User: The target is a bacterial protein-tyrosine-phosphatase: MESDPVTAQPAPKMILFVCSGNLCRSFMAERVFRSLSRKTGLSGVRAASAGLLDLGGADADPQAAALLREKGMEAGRHRSRALTAGMVEGADWVLVMEEAQRDEVLRRHPGAEGKVRLLKSFSAQADGAGLDIRDPHGLTPYHYRTCFAEIYFSLEGLLRCI

The starting design is a 68-residue minibinder: MMSKREELRKILKKAVAIQSDDPEFYSEEVDDLIFGFIAGDDPEPTEKQVKKARRLYRKAERKRRRKR

The two are predicted to dock like this:
Amino acid sequence: MESDPVTAQPAPKMILFVCSGNLCRSFMAERVFRSLSRKTGLSGVRAASAGLLDLGGADADPQAAALLREKGMEAGRHRSRALTAGMVEGADWVLVMEEAQRDEVLRRHPGAEGKVRLLKSFSAQADGAGLDIRDPHGLTPYHYRTCFAEIYFSLEGLLRCI
Amino acid sequence: MMSKREELRKILKKAVAIQSDDPEFYSEEVDDLIFGFIAGDDPEPTEKQVKKARRLYRKAERKRRRKR
């Protein structure tokens, strides 16, 4: 019995980006994805974001929002959301920023194994480079810009798969 | 095969990886190339731009190898 030929899945209709607080990385990923989708004419794929922590609907990281605006992307109004089982169930792909976050999502939602991946795996070719996107919160502007670039190249690669 | 745009993309992704690895490898000149690429209008890059990116990447990679 070969199960593999049936693994050719249709493109996702809902992508959920997940990081720790849903203030910076997953927020940026959501907004960058929407911007790139618009530019490339991709339709029928929605994006959302959530965090492993419940921060009570906190605002986005102001440096992350500023970077989006600097690059002509909609920052908009954002309230952090804690990840729920319903969000995981409703997503076709759950894209996390770190291996530890993948492990935690799967610990909480064991049935999600087939849909949880590291976002950075979509930019990877790589040469032993780690697959974590480092949390820039509270660090220097360089850390925010590097994080943004990693997210951008990962999403560029993801769009080539859809 | 590889267009100038695709070659530049590959170079800059590697440069981002070096910067991500250690803040000591941060270079404003490299960072400007990266951020200009991901944020700019998308005209076809010139040979001069690709050559500059190669030079800067090799410099950054040499620094990383010495630290390792």

How does it sit?

Reply: Its first two helices and their connecting loop lie against a largely helical target surface. Binder Val16, Phe35, Phe37 and Ile38 cover a patch around target Phe148, Ala149 and Phe153, while binder Glu6 and Asp31 pair with target Arg160 and Arg145. The structures here are models, so every binding effect is a prediction, not a measurement.

User: What happens with p.Phe35Asn and p.Ile38Trp, in the second helix?

Reply: Phe35 rests against target Leu67, Lys71, Arg145 and Phe148, and Ile38 against target Phe148, Ala149 and Tyr152. The variant heavily underperforms the start in silico. No reliable pose emerges. Lost nonpolar surface at 35 or crowding at 38 could be responsible.

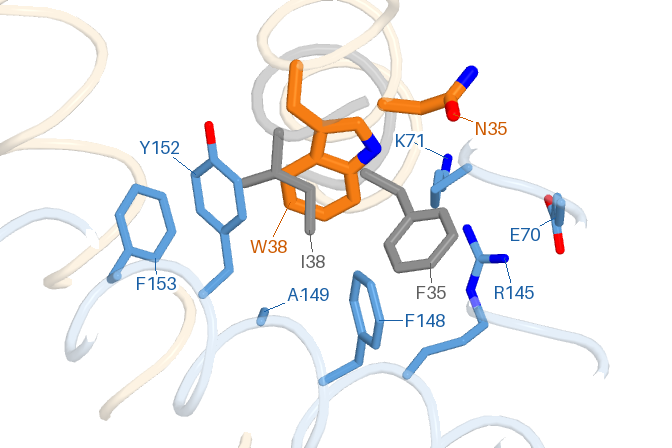
Edits p.Phe35Asn and p.Ile38Trp overlaid on the starting pose near target Phe148 and Tyr152, with old side chains gray, new ones orange and target residues blue. These views use one predicted model apiece and draw its polar contacts as dashes; the text follows the consensus of the predictions, so the two can differ.

User: And p.Ala39Asp?

Reply: Binder Ala39 only grazes target Lys71. In silico, the variant outperforms the start and becomes the current lead. Asp39 also just grazes that lysine, though their opposite charges may help, and binder Asp31 gains packing against target Arg145.

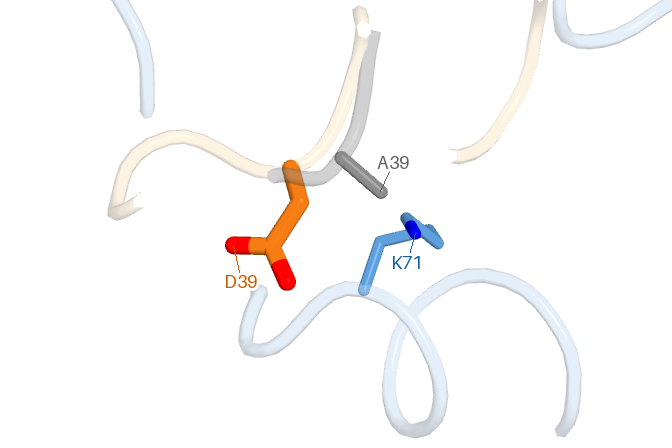
Edit p.Ala39Asp beside target Lys71.

User: What about p.Pro23Phe with p.Pro43Glu?

Reply: Both are loop prolines: Pro23 touches target His143, while Pro43 has no lasting partner. The pair outperforms the current lead in silico and is carried forward. Phe23 spreads across target Tyr142, His143 and Thr146, plausibly burying more surface. Glu43 stays unengaged, but nearby binder Asp41 gains a salt bridge to target Lys39, so either edit may contribute.

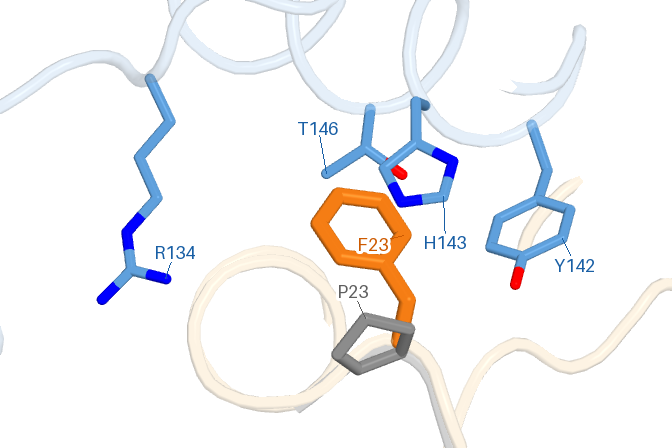
Edit p.Pro23Phe with target Tyr142, His143 and Thr146.

User: How does p.Ile38Lys fare?

Reply: Ile38 nestles against target Phe148 and Tyr152. With lysine, the design underperforms the current lead by a wide margin in silico. The models find no convincing pose, probably because burying a charge against these rings is costly.

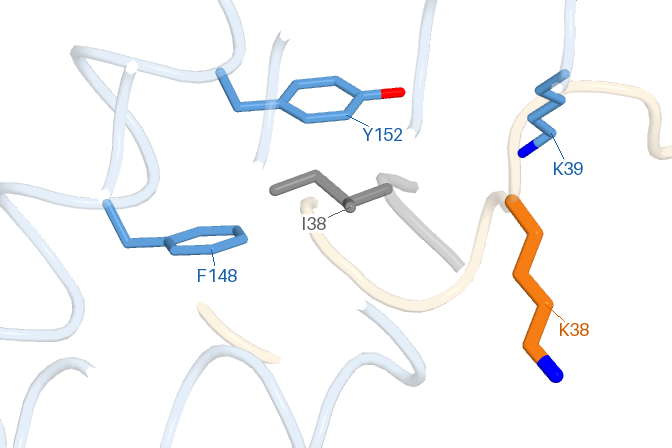
Edit p.Ile38Lys overlaid on the earlier pose near target Phe148 and Tyr152.

User: And p.Phe35Leu?

Reply: Phe35 lies against target Lys71, Arg145 and Phe148. This variant falls far short, underperforming the current lead in silico. Leu35 retains Lys71 and Arg145 but loses Phe148, suggesting that hydrophobicity is not enough without the ring's reach and shape.

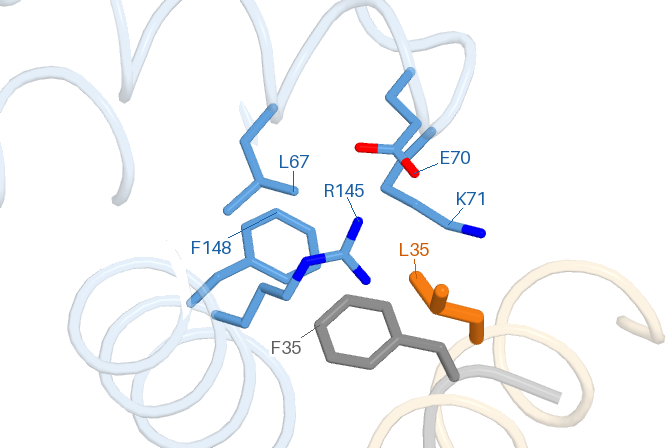
Edit p.Phe35Leu among target Lys71, Arg145 and Phe148.

User: What do p.Asp21Met and p.Phe23Leu do?

Reply: Asp21, ending the first helix, brushes target Arg134, and Phe23 covers target Tyr142, His143 and Thr146. The variant roughly matches the current lead in silico and is not kept. Leu23 holds the same partners, and Met21 settles on target Gly128 and Ala129. Leucine may suffice here, or methionine may offset a loss.

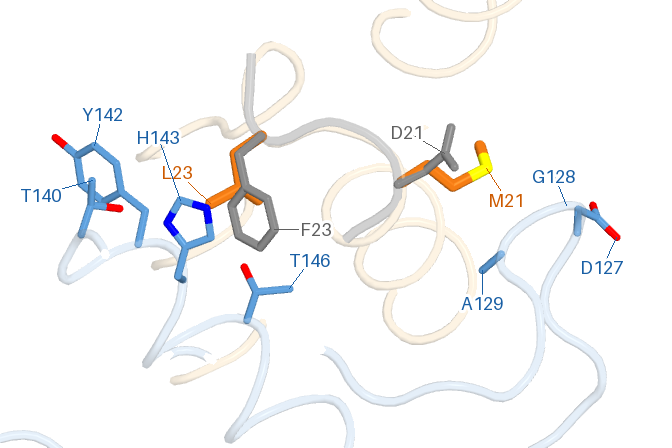
Edits p.Asp21Met and p.Phe23Leu near target Gly128, Ala129, Tyr142 and His143.

User: How about p.Lys13Asn with p.Lys14Tyr?

Reply: In the first helix, Lys13 leans on target Ser123, Ala124 and Phe153, while Lys14 has no regular contact. Together the edits underperform the current lead in silico. Tyr14 finds target Ala124 and Gln125, but Asn13 loses Ser123. Asparagine may be too short, although tyrosine could also be the cause.

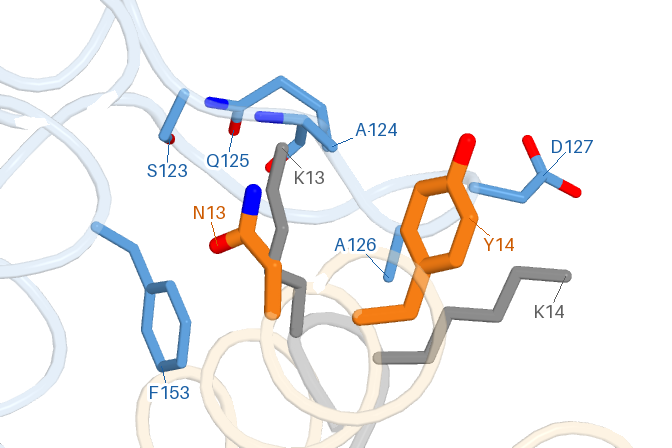
Edits p.Lys13Asn and p.Lys14Tyr by target Ser123, Ala124, Gln125 and Phe153.

User: And p.Lys13Gln with p.Gly40Ser?

Reply: Lys13 has those same partners, and Gly40, in the second helix, has no consistent one. This variant outperforms the current lead in silico and replaces it. Gln13 preserves the packing and hydrogen-bonds to the backbone of target Ala124, while binder Leu12 and Lys14 gain target Phe153 and Ala126, respectively. Glutamine's reach and amide may suit this loop. Ser40 makes no lasting contact but could stabilize its helix, so the credit is unresolved.

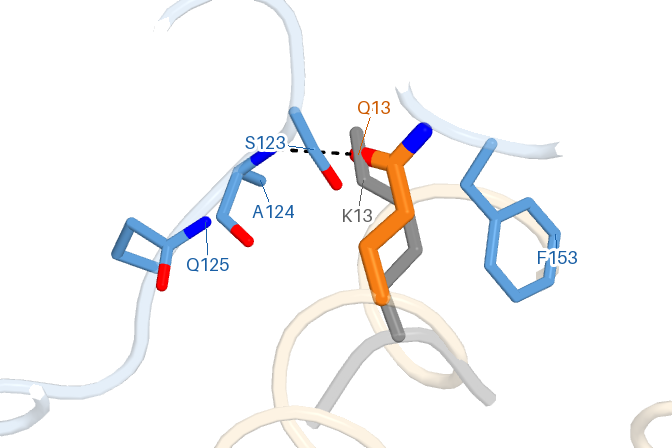
Edit p.Lys13Gln with target Ser123, Ala124 and Phe153.

User: What does the reversion p.Phe23Pro do?

Reply: Phe23 spans target Tyr142, His143 and Thr146. Restoring proline underperforms the current lead in silico. Pro23 reaches only Tyr142, and binder Gln19 loses its hydrogen bond to Thr146. This single edit supports a role for broader coverage at position 23.

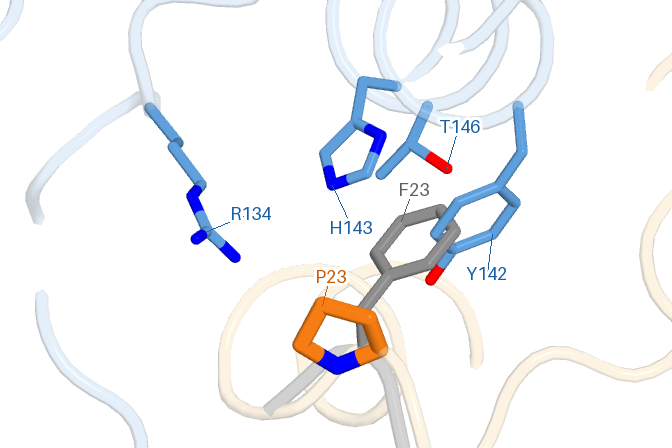
Edit p.Phe23Pro near target Tyr142, His143 and Thr146.

User: And p.Asp31His?

Reply: Asp31, in the second helix, forms a salt bridge with target Arg145. In silico, histidine underperforms the current lead. It still hydrogen-bonds to the arginine and lies against it, so the missing negative charge is the likely cost.

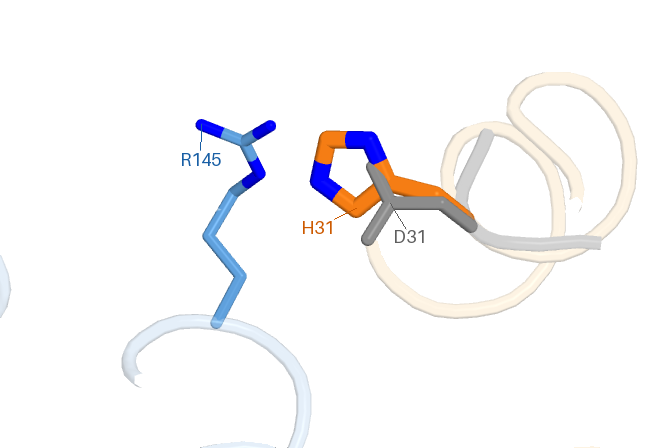
Edit p.Asp31His facing target Arg145.

User: What about p.Glu6Arg?

Reply: Glu6, early in the first helix, forms a salt bridge with target Arg160. The variant is about level with the current lead in silico, and Glu6 stays. Arg6 has no persistent contact, which suggests that this peripheral bridge adds little.

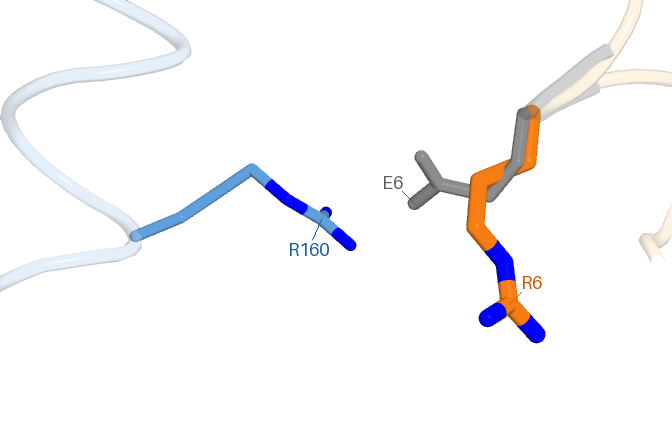
Edit p.Glu6Arg near target Arg160.

User: How do p.Glu6Asp and p.Leu12Lys fare?

Reply: Glu6 pairs with target Arg160, and Leu12 sits on target Phe153. The combination severely underperforms the current lead in silico. It yields no dependable pose. Since position 6 tolerates charge reversal, lysine beside Phe153 is the likelier cause, though it is not tested alone.

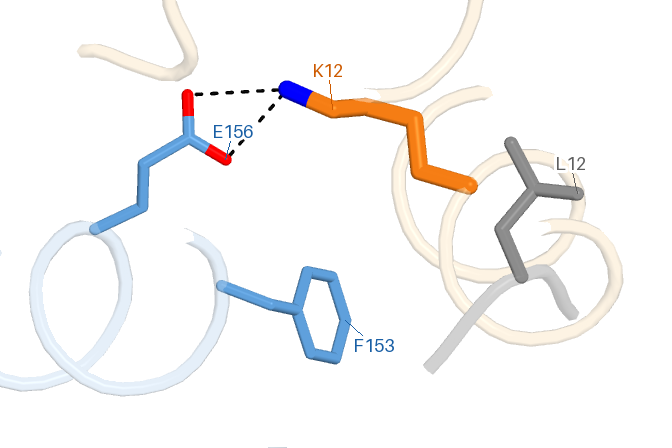
Edit p.Leu12Lys near target Phe153 and Glu156.

User: And p.Glu6Leu with p.Lys14Glu?

Reply: Glu6 has its bridge to target Arg160, while Lys14 lies along target Ala124 and Ala126. The result underperforms the current lead in silico. Both new side chains only skim the target, and binder Gln13 loses target Ser123. Given the result with Arg6, looser packing on this target loop seems a better explanation than the lost bridge.

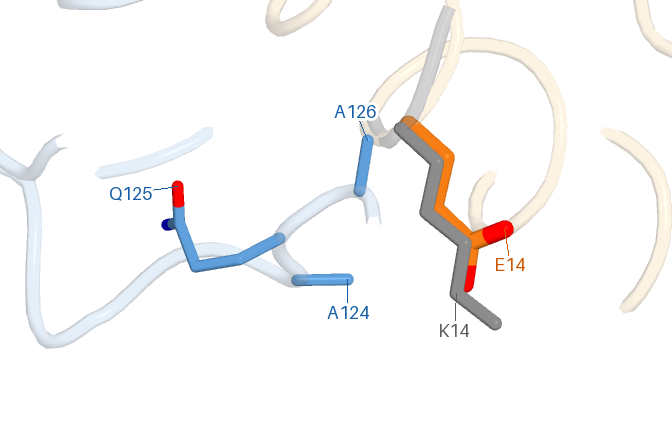
Edit p.Lys14Glu beside target Ala124, Gln125 and Ala126.

User: What happens with p.Asp21Asn and p.Ile38Val?

Reply: Asp21 lightly touches target Ala129 and Gly130, and Ile38 meets target Phe148 and Tyr152. In silico, this pair underperforms the current lead. Asn21 remains marginal, while Val38 keeps only Tyr152. The smaller side chain may underfill the patch, but removing the charge at 21 could matter too.

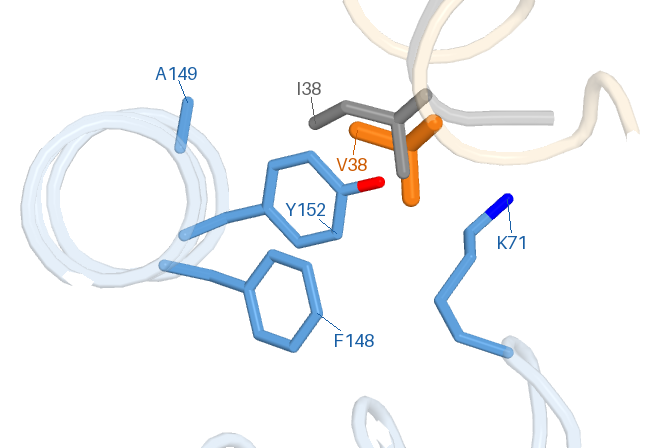
Edit p.Ile38Val near target Phe148 and Tyr152.

User: And p.Leu12Ala with p.Ile18Val?

Reply: These first-helix residues rest on target Phe153 and Ala126, respectively. Shrinking both greatly underperforms the current lead in silico. Ala12 still touches Phe153, but Val18 disengages, and binder Gln13 loses its hydrogen bond to target Ala124. The helix may need this bulk to stay seated along the loop, with neither edit's share known.

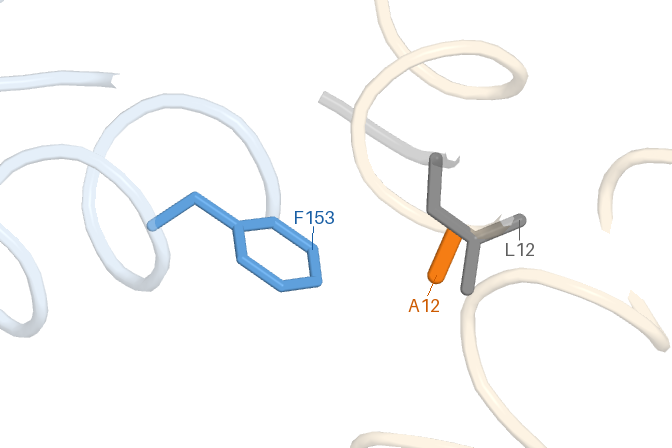
Edit p.Leu12Ala beside target Phe153.

User: How about p.Val16Met with p.Phe35Tyr?

Reply: Val16 contacts target Thr146, Glu150 and Phe153, and Phe35 contacts target Lys71, Arg145, Phe148 and Ala149. The variant underperforms the current lead in silico. Tyr35 keeps those partners and adds a hydrogen bond to the Arg145 backbone. Met16 trades Thr146 for Ala149, and binder Leu12 loses Phe153. Extra bulk may disturb the fit, but the contacts give no clear explanation.

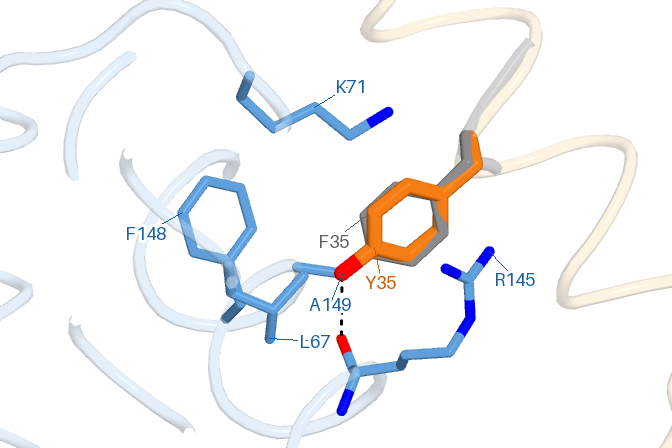
Edit p.Phe35Tyr among target Lys71, Arg145, Phe148 and Ala149.

User: And p.Asp21Asn with p.Phe23Leu?

Reply: Asp21 skims target Ala129 and Gly130, while Phe23 covers target Tyr142, His143 and Thr146. By a large margin, the variant underperforms the current lead in silico. Asn21 touches the target only faintly, Leu23 retains just His143, and binder Gln19 loses its bond to Thr146. Leucine holds its contacts alongside Met21 in an earlier background, so its fit may depend on its neighbors. Asn21, present in both underperforming pairs that include it, may also hurt.

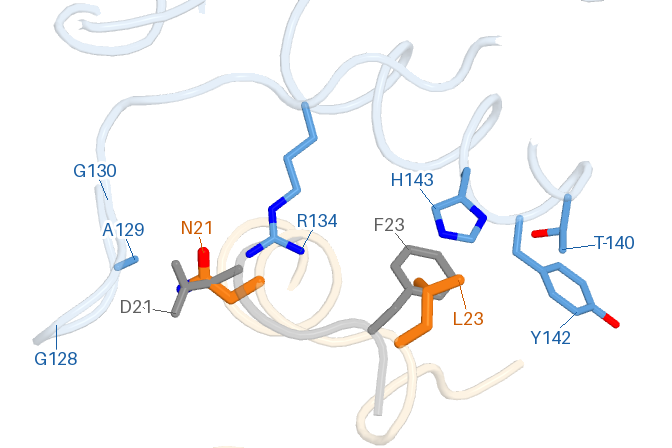
Edits p.Asp21Asn and p.Phe23Leu near target Ala129, Gly130, Tyr142 and His143.

User: Which design is best overall?

Reply: The best carries p.Lys13Gln, p.Pro23Phe, p.Ala39Asp, p.Gly40Ser and p.Pro43Glu: MMSKREELRKILQKAVAIQSDDFEFYSEEVDDLIFGFIDSDDEEPTEKQVKKARRLYRKAERKRRRKR

It far outperforms the start in silico. Its interface is confidently predicted, and there binder Asp39 forms a salt bridge with target Lys71.

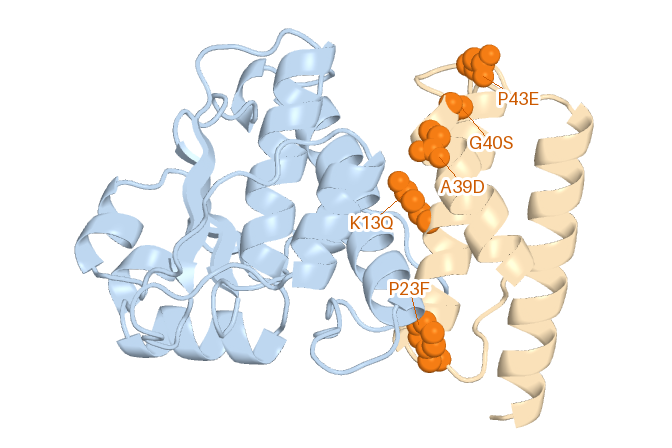
The final complex, with the target pale blue, the binder pale orange and side chains differing from the start as orange spheres.

User: What does this target want from a binder?

Reply: The predictions favor well-fitted nonpolar side chains over target Phe148, Tyr152 and Phe153: phenylalanine at binder position 35, isoleucine at 38 and, on evidence from paired edits, leucine at 12 and valine at 16. They also favor Phe23 across target Tyr142, His143 and Thr146, and acidic residues at 31 and 39 facing target Arg145 and Lys71. Along the target loop from Ser123 to Ala126, they tentatively favor binder Gln13, Lys14 and Ile18, whereas the charge at position 6 appears dispensable.

The models argue against putting charges into the aromatic patch, shrinking the side chains that cover it, or returning proline to 23. An added hydrogen bond does not guarantee stronger predicted binding.